Minibinder variants against gamma-glutamylcyclotransferase and putative RNase MJ0434

The target was gamma-glutamylcyclotransferase and putative RNase MJ0434, from Methanocaldococcus jannaschii.

Target sequence: MRKDVKIYLNHILESIELIEEYTKDKTEDDFFTSKFLQDAVIRRIEIIGEAIKNLPMEFREKYNHIPWKEFAEMRDILIRKYFGVDLGLTWEVVKKDIPKLKEEILKIMEELDKNKNNKYNVFAYGELMKKERLLELINRVPKMIEGRVYGYEKFFDETIGYYGARKKEGSYIDGIILLDITDKELGIFDDYEDLDVYYIREKTTAVSEDGRKYDVYIYLRK

Starting binder sequence: MSERAYRRLERKARKIYRMIKRLAKENNLYMVFAFVLHAKLTEEMIERIEEEDANGGGDDDED

A model of the two together, with the target as the first chain:
């Protein structure tokens, strides 16, 4: 769903940018007197409407302040090209709507990119402390800071042969804070830790040696 | 379409255009709404005018 949406949003933006290029320094009179300009602009509006028709209904409902339906209907009306196509209103769409639509599409694209670019910190106390393991799993070594989490204890779980952590008032674990872990990398760690089978992931606070506090995820033995 | 029917359509279309443009401006609406509404109303007006011409009844130019 998200990949398909960005493709169509980019198609909309490309057509908007062409409309802006075509109409740069043009007046309404220029538009009325140039069949070439009319055809070029109308074709881009038709492409915008077609791209909108390919957006999922749930996506359009999420951003229902944008008149998706009307832009799609405008495409249908322009294709028919019988009576009722008003060049004056077409020009008004170009001058007033297109900038608004561009702004809204760019906001959505930015929002989608922020979700992909979310960063997390992970507190490691076992295998994820090892640079070799990190290279194997995520093909890089993230920035590592020595730290401590309070209210937990580390133990060796002989049934699975790995260290685990569990809540324990008054206890703490010394380990490594892994900085700026991506959503994809966090998913890889989840798979490695067999999330919801052997371990659970929980938010807590880690404290570095210099006293700074970091919001982190920690894996706890289920 | 007769020339008289075309002139009535043209007058009505301009009147509708002005109304719709004013309404969109006053309500800060996207102009595409005005485009679509104008097109639909114009199609309806064309059908009515053609029905009147078919009946031989285009007897005045009032809106």
């Amino acid at each position: 769903m998200r990949k398909d949406v960005k493709i169509y949003l980019n198609h909309i933006l490309e057509s908007i940018e062409l409309i802006e290029e075509y109409t740069k320094d043009k007046t309404e009179d220029d538009f009325f007197t140039s069949k070439f300009l009319q055809d070029a602009v109308i074709r881009r509006i038709e492409i915008i409407g077609e791209a909108i028709k390919n957006l999922p209904m749930e996506f359009r409902e999420k951003y229902n302040h944008i008149p998706w339906k009307e832009f799609a209907e405008m495409r249908d009306i322009l294709i028919r090209k019988y009576f009722g196509v008003d060049l004056g209103l077409t020009w008004e769409v170009v001058k007033k709507d297109i900038p608004k639509l561009k702004e809204e599409i760019l906001k959505i694209m930015e929002e989608l990119d922020k979700n992909k670019n979310n960063k997390y910190n992970v507190f490691a106390y076992g295998e994820l402390m090892k640079k070799e393991r990190l290279l194997e799993l995520i093909n890089r070594v993230p920035k590592m800071i020595e730290g401590r989490v309070y209210g937990y204890e580390k133990f060796f779980d002989e049934t699975i042969g790995y260290y685990g952590a569990r809540k324990k008032e008054g206890s703490y674990i010394d380990g490594i804070i892994l900085l700026d872990i991506t959503d994809k990398e966090l998913g890889i760690f989840d798979d490695y830790e067999d999330l919801d089978v052997y371990y659970i992931r929980e938010k807590t606070t880690a404290v570095s040696e210099d006293g700074r506090k970091y919001d982190v995820y920690i894996y706890l033995r289920k | 379409m007769s020339e008289r029917a075309y002139r009535r359509l043209e007058r009505k279309a301009r009147k509708i255009y002005r109304m719709i443009k004013r309404l969109a401006k006053e309500n800060n609406l996207y102009m595409v709404f005005a485009f679509v509404l104008h097109a639909k109303l114009t199609e309806e007006m064309i059908e009515r005018i053609e029905e009147e011409d078919a009946n031989g009844g285009g007897d005045d130019d009032e809106d």

All structures and binding effects described here were predicted by computation, and none was measured.

Trial 1. K21R, in the binder's first helix, performed about as well as the starting design in silico. Lysine had rested against target E92 and formed a salt bridge with it, while arginine kept only the bridge. Either positive side chain seemed to suit this acidic partner. The starting design remained the current lead.

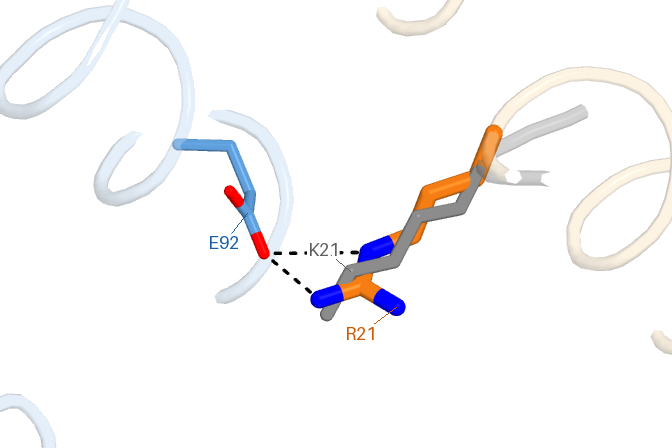
Binder mutation K21R beside target E92, with the old side chain gray, the new one orange and target residues blue. Dashes in these pictures mark polar contacts in a single prediction; the text counts only contacts that most of the models share.

Trial 2. L9A, Y30P and F33Y together outperformed the current lead in silico. In the binder's connecting loop, Y30 had touched target P67, F71, D97 and K100, whereas proline touched only P67. In the second helix, Y33 kept the contact with target E70 and added P67. Binder A9 lost leucine's faint contact with target F83. Proline may have stiffened the loop, but no mutation could be credited alone. All three were carried forward.

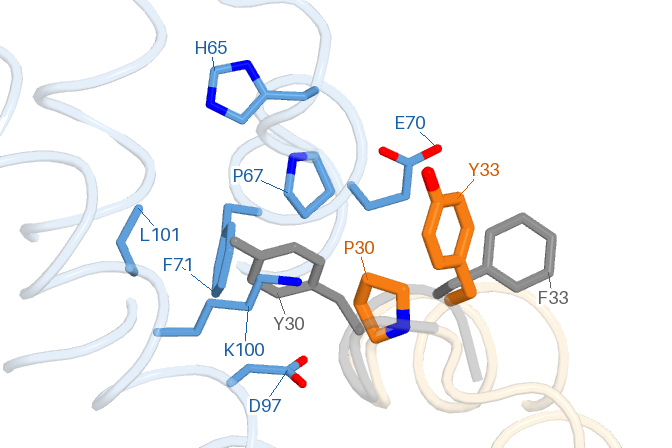
Y30P and F33Y, with target residues including P67, E70, F71 and D97.

Trial 3. The combination K25D, P30N and V32R underperformed by a wide margin in silico. Binder K25 had sat near the like charge of target K96, and binder P30 against target P67. V32, in the second helix, had nestled among target P67, E70, F71 and M74. The variant could not be placed reliably. A long, charged arginine may have fitted valine's largely nonpolar site poorly, though the other mutations could have contributed.

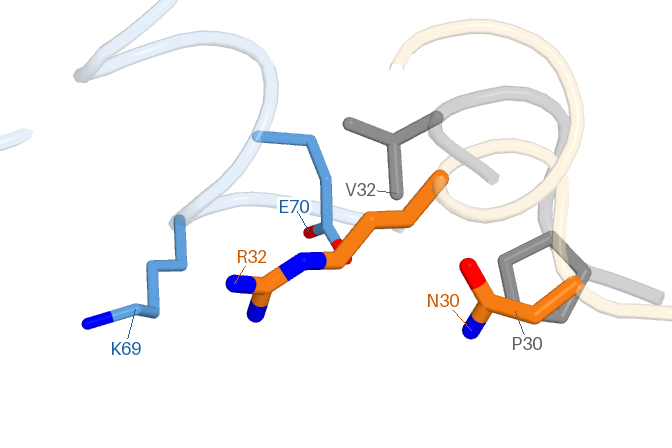
V32R and P30N near target K69 and E70, with the old binder overlaid on the new pose.

Trial 4. E3W left performance in silico essentially unchanged. Near the start of the first helix, glutamate had only grazed target F83, and tryptophan lay against its ring. Elsewhere, binder K25 replaced K21 in a salt bridge with target E92. The added aromatic contact brought no evident advantage, and the mutation was not kept.

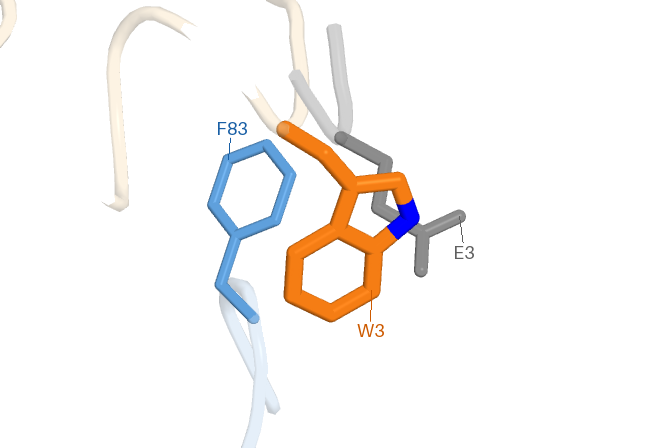
E3W beside target F83.

Trial 5. With Y6R, F35L and D60E, the binder roughly matched the current lead in silico. In the first helix, Y6 had leaned on target F83 and G84, while arginine merely brushed F83. In the second, L35 kept phenylalanine's contacts with target M74 and L89 but lost I77 and L78. Binder loop position 60 had no lasting partner either way. Leucine was thus tolerated at position 35 in this combination, although nothing was adopted.

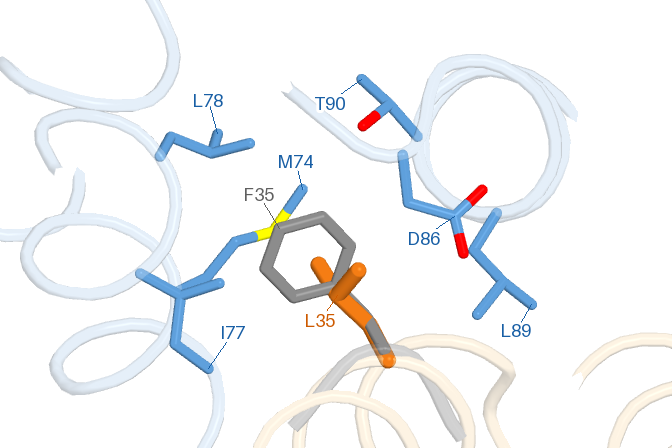
F35L among target M74, I77, L78, D86, L89 and T90.

Trial 6. K25E made no appreciable difference in silico. This first-helix lysine had been close to the positive target K96, and glutamate turned that pairing into a salt bridge. It also sat close to the negative target E92, so one repulsion may simply have replaced another. The current lead kept K25.

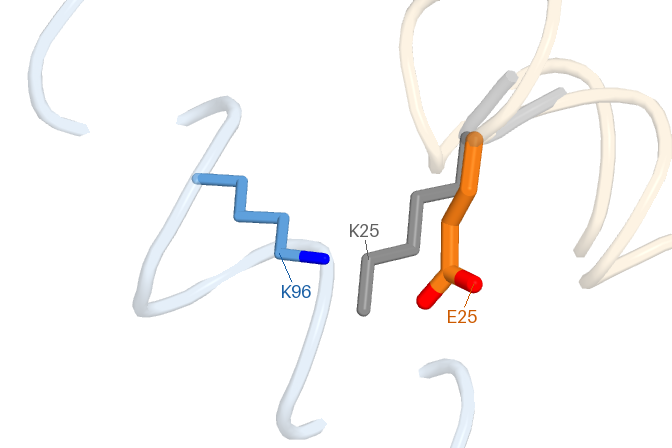
K25E beside target K96.

Trial 7. A13K outperformed the current lead in silico. Alanine, in the first helix, had made no consistent contact, whereas lysine formed a hydrogen bond to the backbone of target F83. A long side chain ending in a hydrogen bond donor can reach a loop's exposed carbonyl, which plausibly explained the gain. The mutation was carried forward.

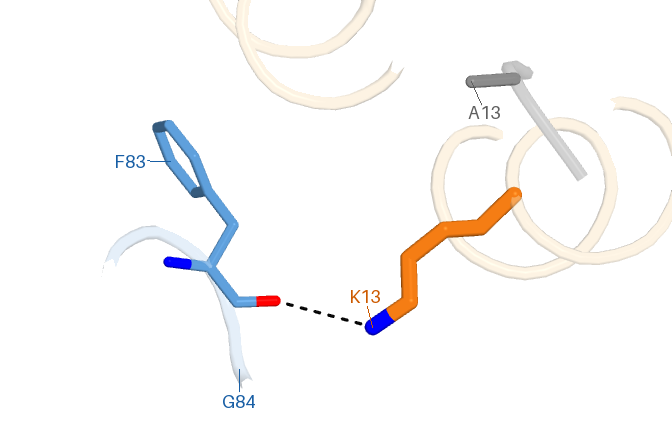
A13K beside target F83 and G84.

Trial 8. K25E, now on the binder carrying K13, came out level with the current lead in silico. Here binder K25 had no persistent partner, and glutamate again formed a salt bridge with target K96. Surface ion pairs compete with water, which may explain why this one added so little. It was not retained.

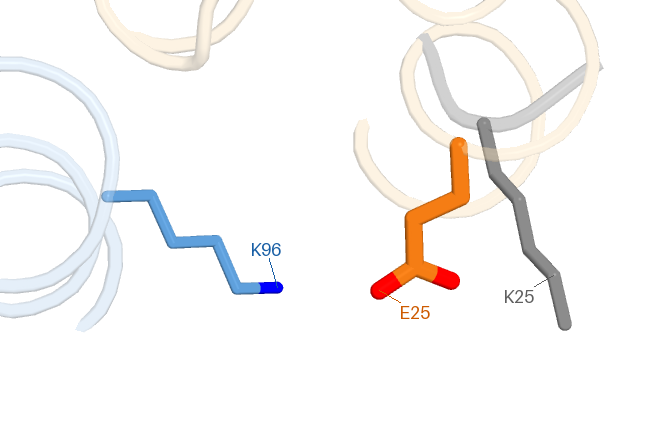
K25E with target K96.

Trial 9. Y33F, F35L and A39S, all in the second helix, greatly underperformed in silico and were discarded. Binder position 33 still touched target E70, and position 39 still touched target I77. Leucine lost target L78 while keeping M74, I77, L89 and T90. A smaller side chain at 35 combined with a polar serine against isoleucine may have weakened the nonpolar core, but these modest contact changes did not fully explain the drop.

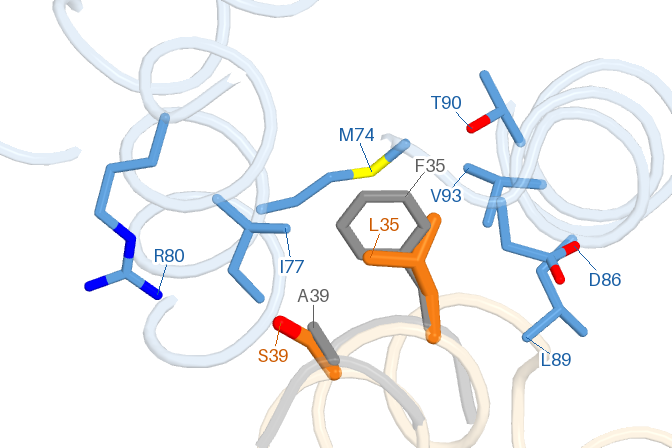
F35L and A39S, with target residues including M74, I77, R80 and L89.

Trial 10. M31K slightly underperformed the current lead in silico. At the start of the second helix, methionine had lain against target E92, V93 and K96, with a backbone hydrogen bond to target D97. Lysine kept these, packed against D97 and added a salt bridge to E92. The cost of partly burying a charge may have outweighed the additions, and M31 stayed.

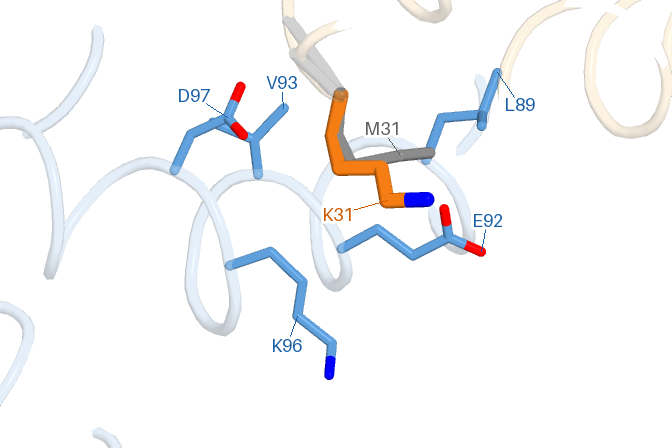
M31K among target L89, E92, V93, K96 and D97.

Trial 11. Y33F alone performed on a par with the current lead in silico. Both rings rested on target E70, so the tyrosine hydroxyl appeared dispensable. This also suggested that Y33F by itself had not caused the drop in trial 9. The binder kept tyrosine.

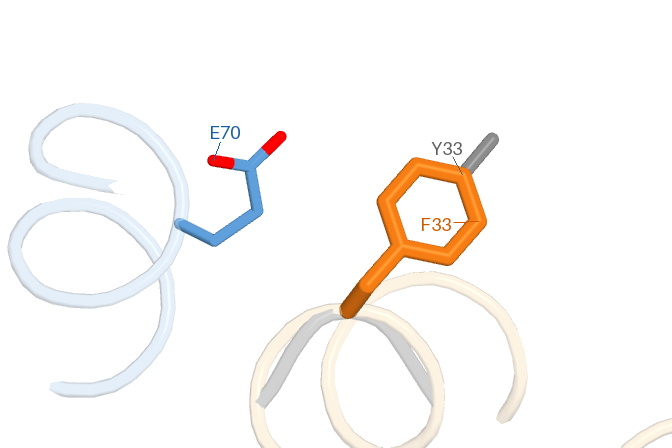
Y33F beside target E70.

Trial 12. Pairing F35L with H38F gave a variant that severely underperformed in silico. In the second helix, F35 had contacted target M74, I77, L78, L89 and T90, while H38 had lain against target D86 and L89. No dependable bound arrangement emerged afterward. Replacing a polar ring beside aspartate while shrinking its neighbor may have disrupted the fit, but the effects could not be separated.

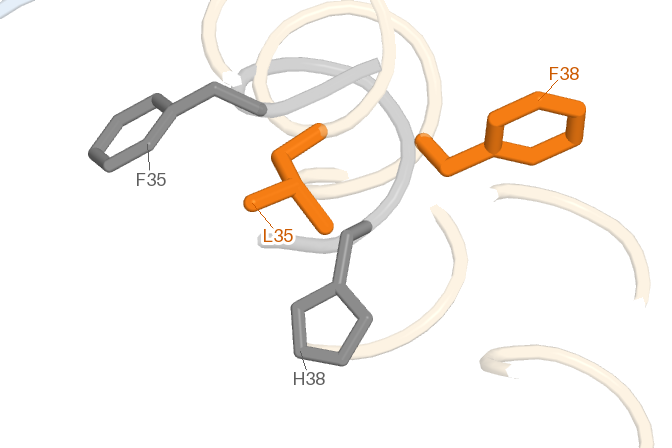
F35L and H38F, with the old binder overlaid on the new pose.

Trial 13. E10K and I20V, both in the first helix, outperformed the current lead in silico. Neither original residue had held a regular contact. Now K10 packed against target F83, as did binder A9 and K13, while V20 just reached target L89. The nonpolar stems of lysines can lie against an aromatic ring, so fuller coverage of F83 was a plausible cause, though neither mutation was tested alone. Both were carried forward.

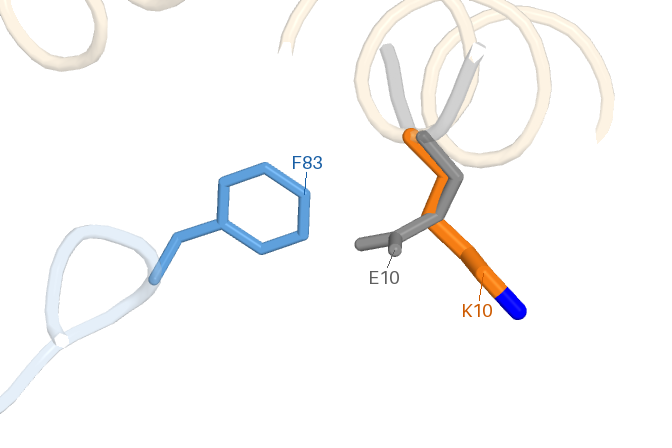
E10K beside target F83.

Trial 14. A variant with K13A, F35L and E51R underperformed heavily in silico. Binder A13 still touched target F83 but lacked lysine's hydrogen bond to its backbone. L35 lost target I77, L78 and T90, kept M74 and L89, and gained D86. Position 51, in the second helix, stayed off the interface. Reversing the gain from trial 7 probably contributed, perhaps compounded by looser packing at 35. The current lead stood.

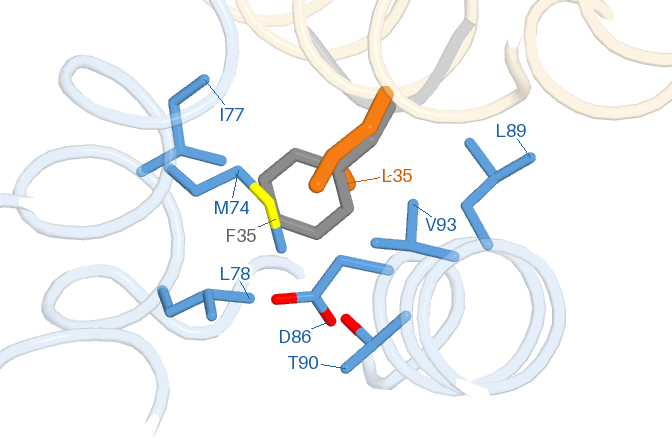
F35L, with target residues including M74, I77, L78, D86 and L89.

Trial 15. V32W underperformed the current lead by a large margin in silico. Valine had fitted among target P67, E70, F71 and M74. Tryptophan left P67 and E70, reached target V93, D97 and I98, and added a hydrogen bond to D97 alongside the existing backbone one. Binder Y33 and V36 also lost target E70. The bulky ring may have displaced this end of the second helix despite its new contacts, and it was rejected.

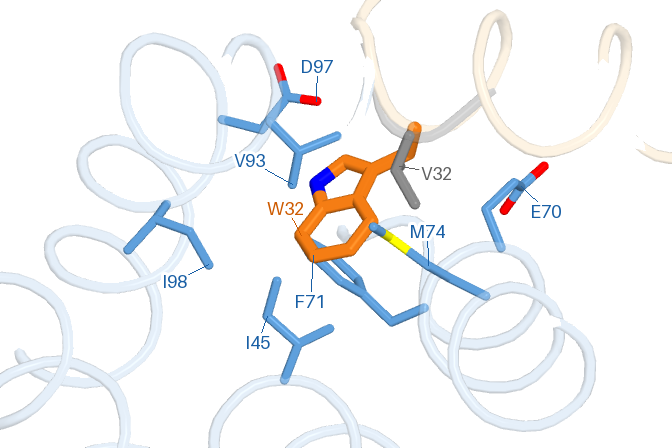
V32W, with target residues including F71, M74, V93, D97 and I98.

Trial 16. With F35Y, the binder underperformed in silico. Tyrosine kept target M74, I77, L89 and T90 but exchanged L78 for V85, while binder Y6, A9 and K10 all lost target F83. The added hydroxyl probably suited this hydrophobic patch poorly and may have shifted the binder. F35 was retained.

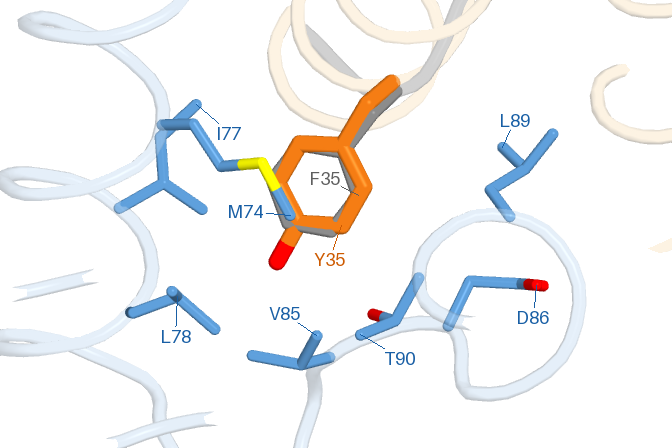
F35Y, with target residues including M74, I77, L78, V85 and L89.

Trial 17. V32K sharply underperformed in silico. Valine had been seated against target P67, E70, F71 and M74, but the lysine variant had no trustworthy placement from which to read contacts. Together with tryptophan and, less directly, arginine, the result suggested that this site favored a compact, uncharged side chain. The binder kept V32.

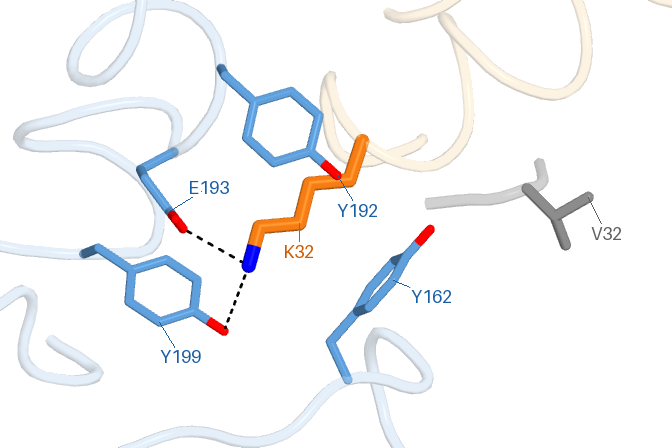
V32K with target Y162, Y192, E193 and Y199, the old binder overlaid on the new pose.

Trial 18. Together, F35L, H38F and M45A greatly underperformed in silico. Binder F35 and H38 had shared target L89, while M45, farther along the second helix, had no stable partner. The variant's position was too uncertain to interpret. The result echoed trial 12 and pointed to the shared pair of mutations, without isolating either. None was kept.

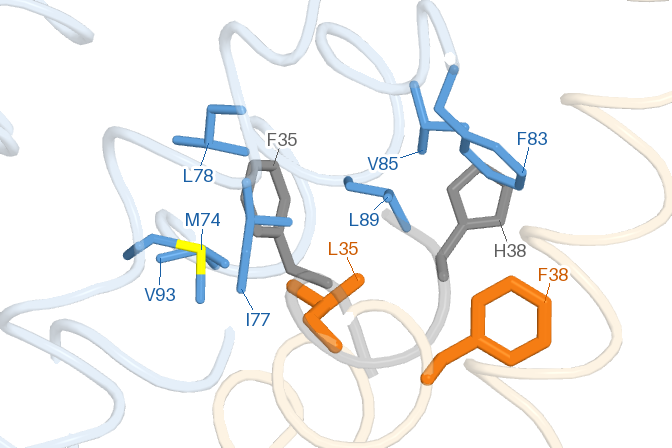
F35L and H38F, with target residues including M74, I77, L78 and L89.

Trial 19. Y33F with E47A was about even with the current lead in silico. The ring at binder position 33 still met target E70, and position 47, in the second helix, had no sustained contact before or after. Binder Y6, A9 and K10 lost target F83 without an evident penalty, which cautioned against explaining trials 13 and 16 by those contacts alone. Neither mutation was adopted.

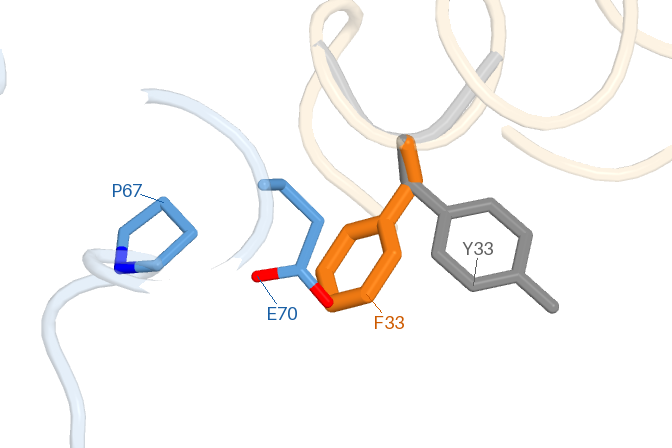
Y33F beside target P67 and E70.

The best design overall came from trial 13 and carried L9A, E10K, A13K, I20V, Y30P and F33Y. It far outperformed the starting design in silico, and its interface was predicted with moderate confidence.

Final binder sequence: MSERAYRRAKRKKRKIYRMVKRLAKENNLPMVYAFVLHAKLTEEMIERIEEEDANGGGDDDED

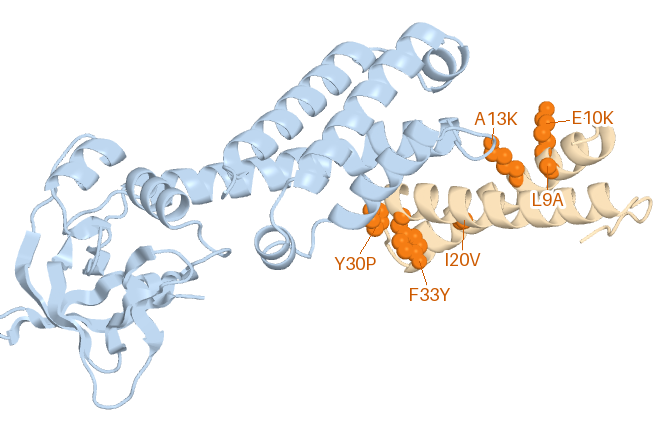
The whole final complex, with the target pale blue, the binder pale orange and side chains that differ from the start as orange spheres.

The predictions favored a binder whose second helix presented a closely fitted nonpolar core: a compact valine at 32 against target P67, F71 and M74, and phenylalanine at 35 against target M74, I77, L78 and L89. Methionine was slightly preferred to lysine at 31, and the backbone at 31 and 32 hydrogen bonded to target D97. Either tyrosine or phenylalanine served at 33. On the first helix, the clearest preference was lysine at 13, reaching the backbone of target F83. Binder K10 with V20, and A9 with P30 and Y33, were supported only as groups.

The predictions disfavored bulk or positive charge at binder position 32 and a ring hydroxyl at 35. Leucine at 35 was tolerated once, but fared poorly in every combination that also changed K13, H38 or A39, so those residues were safest left intact. Swapping charged residues at 21 or 25, or adding a ring at 3, brought no predicted gain in binding.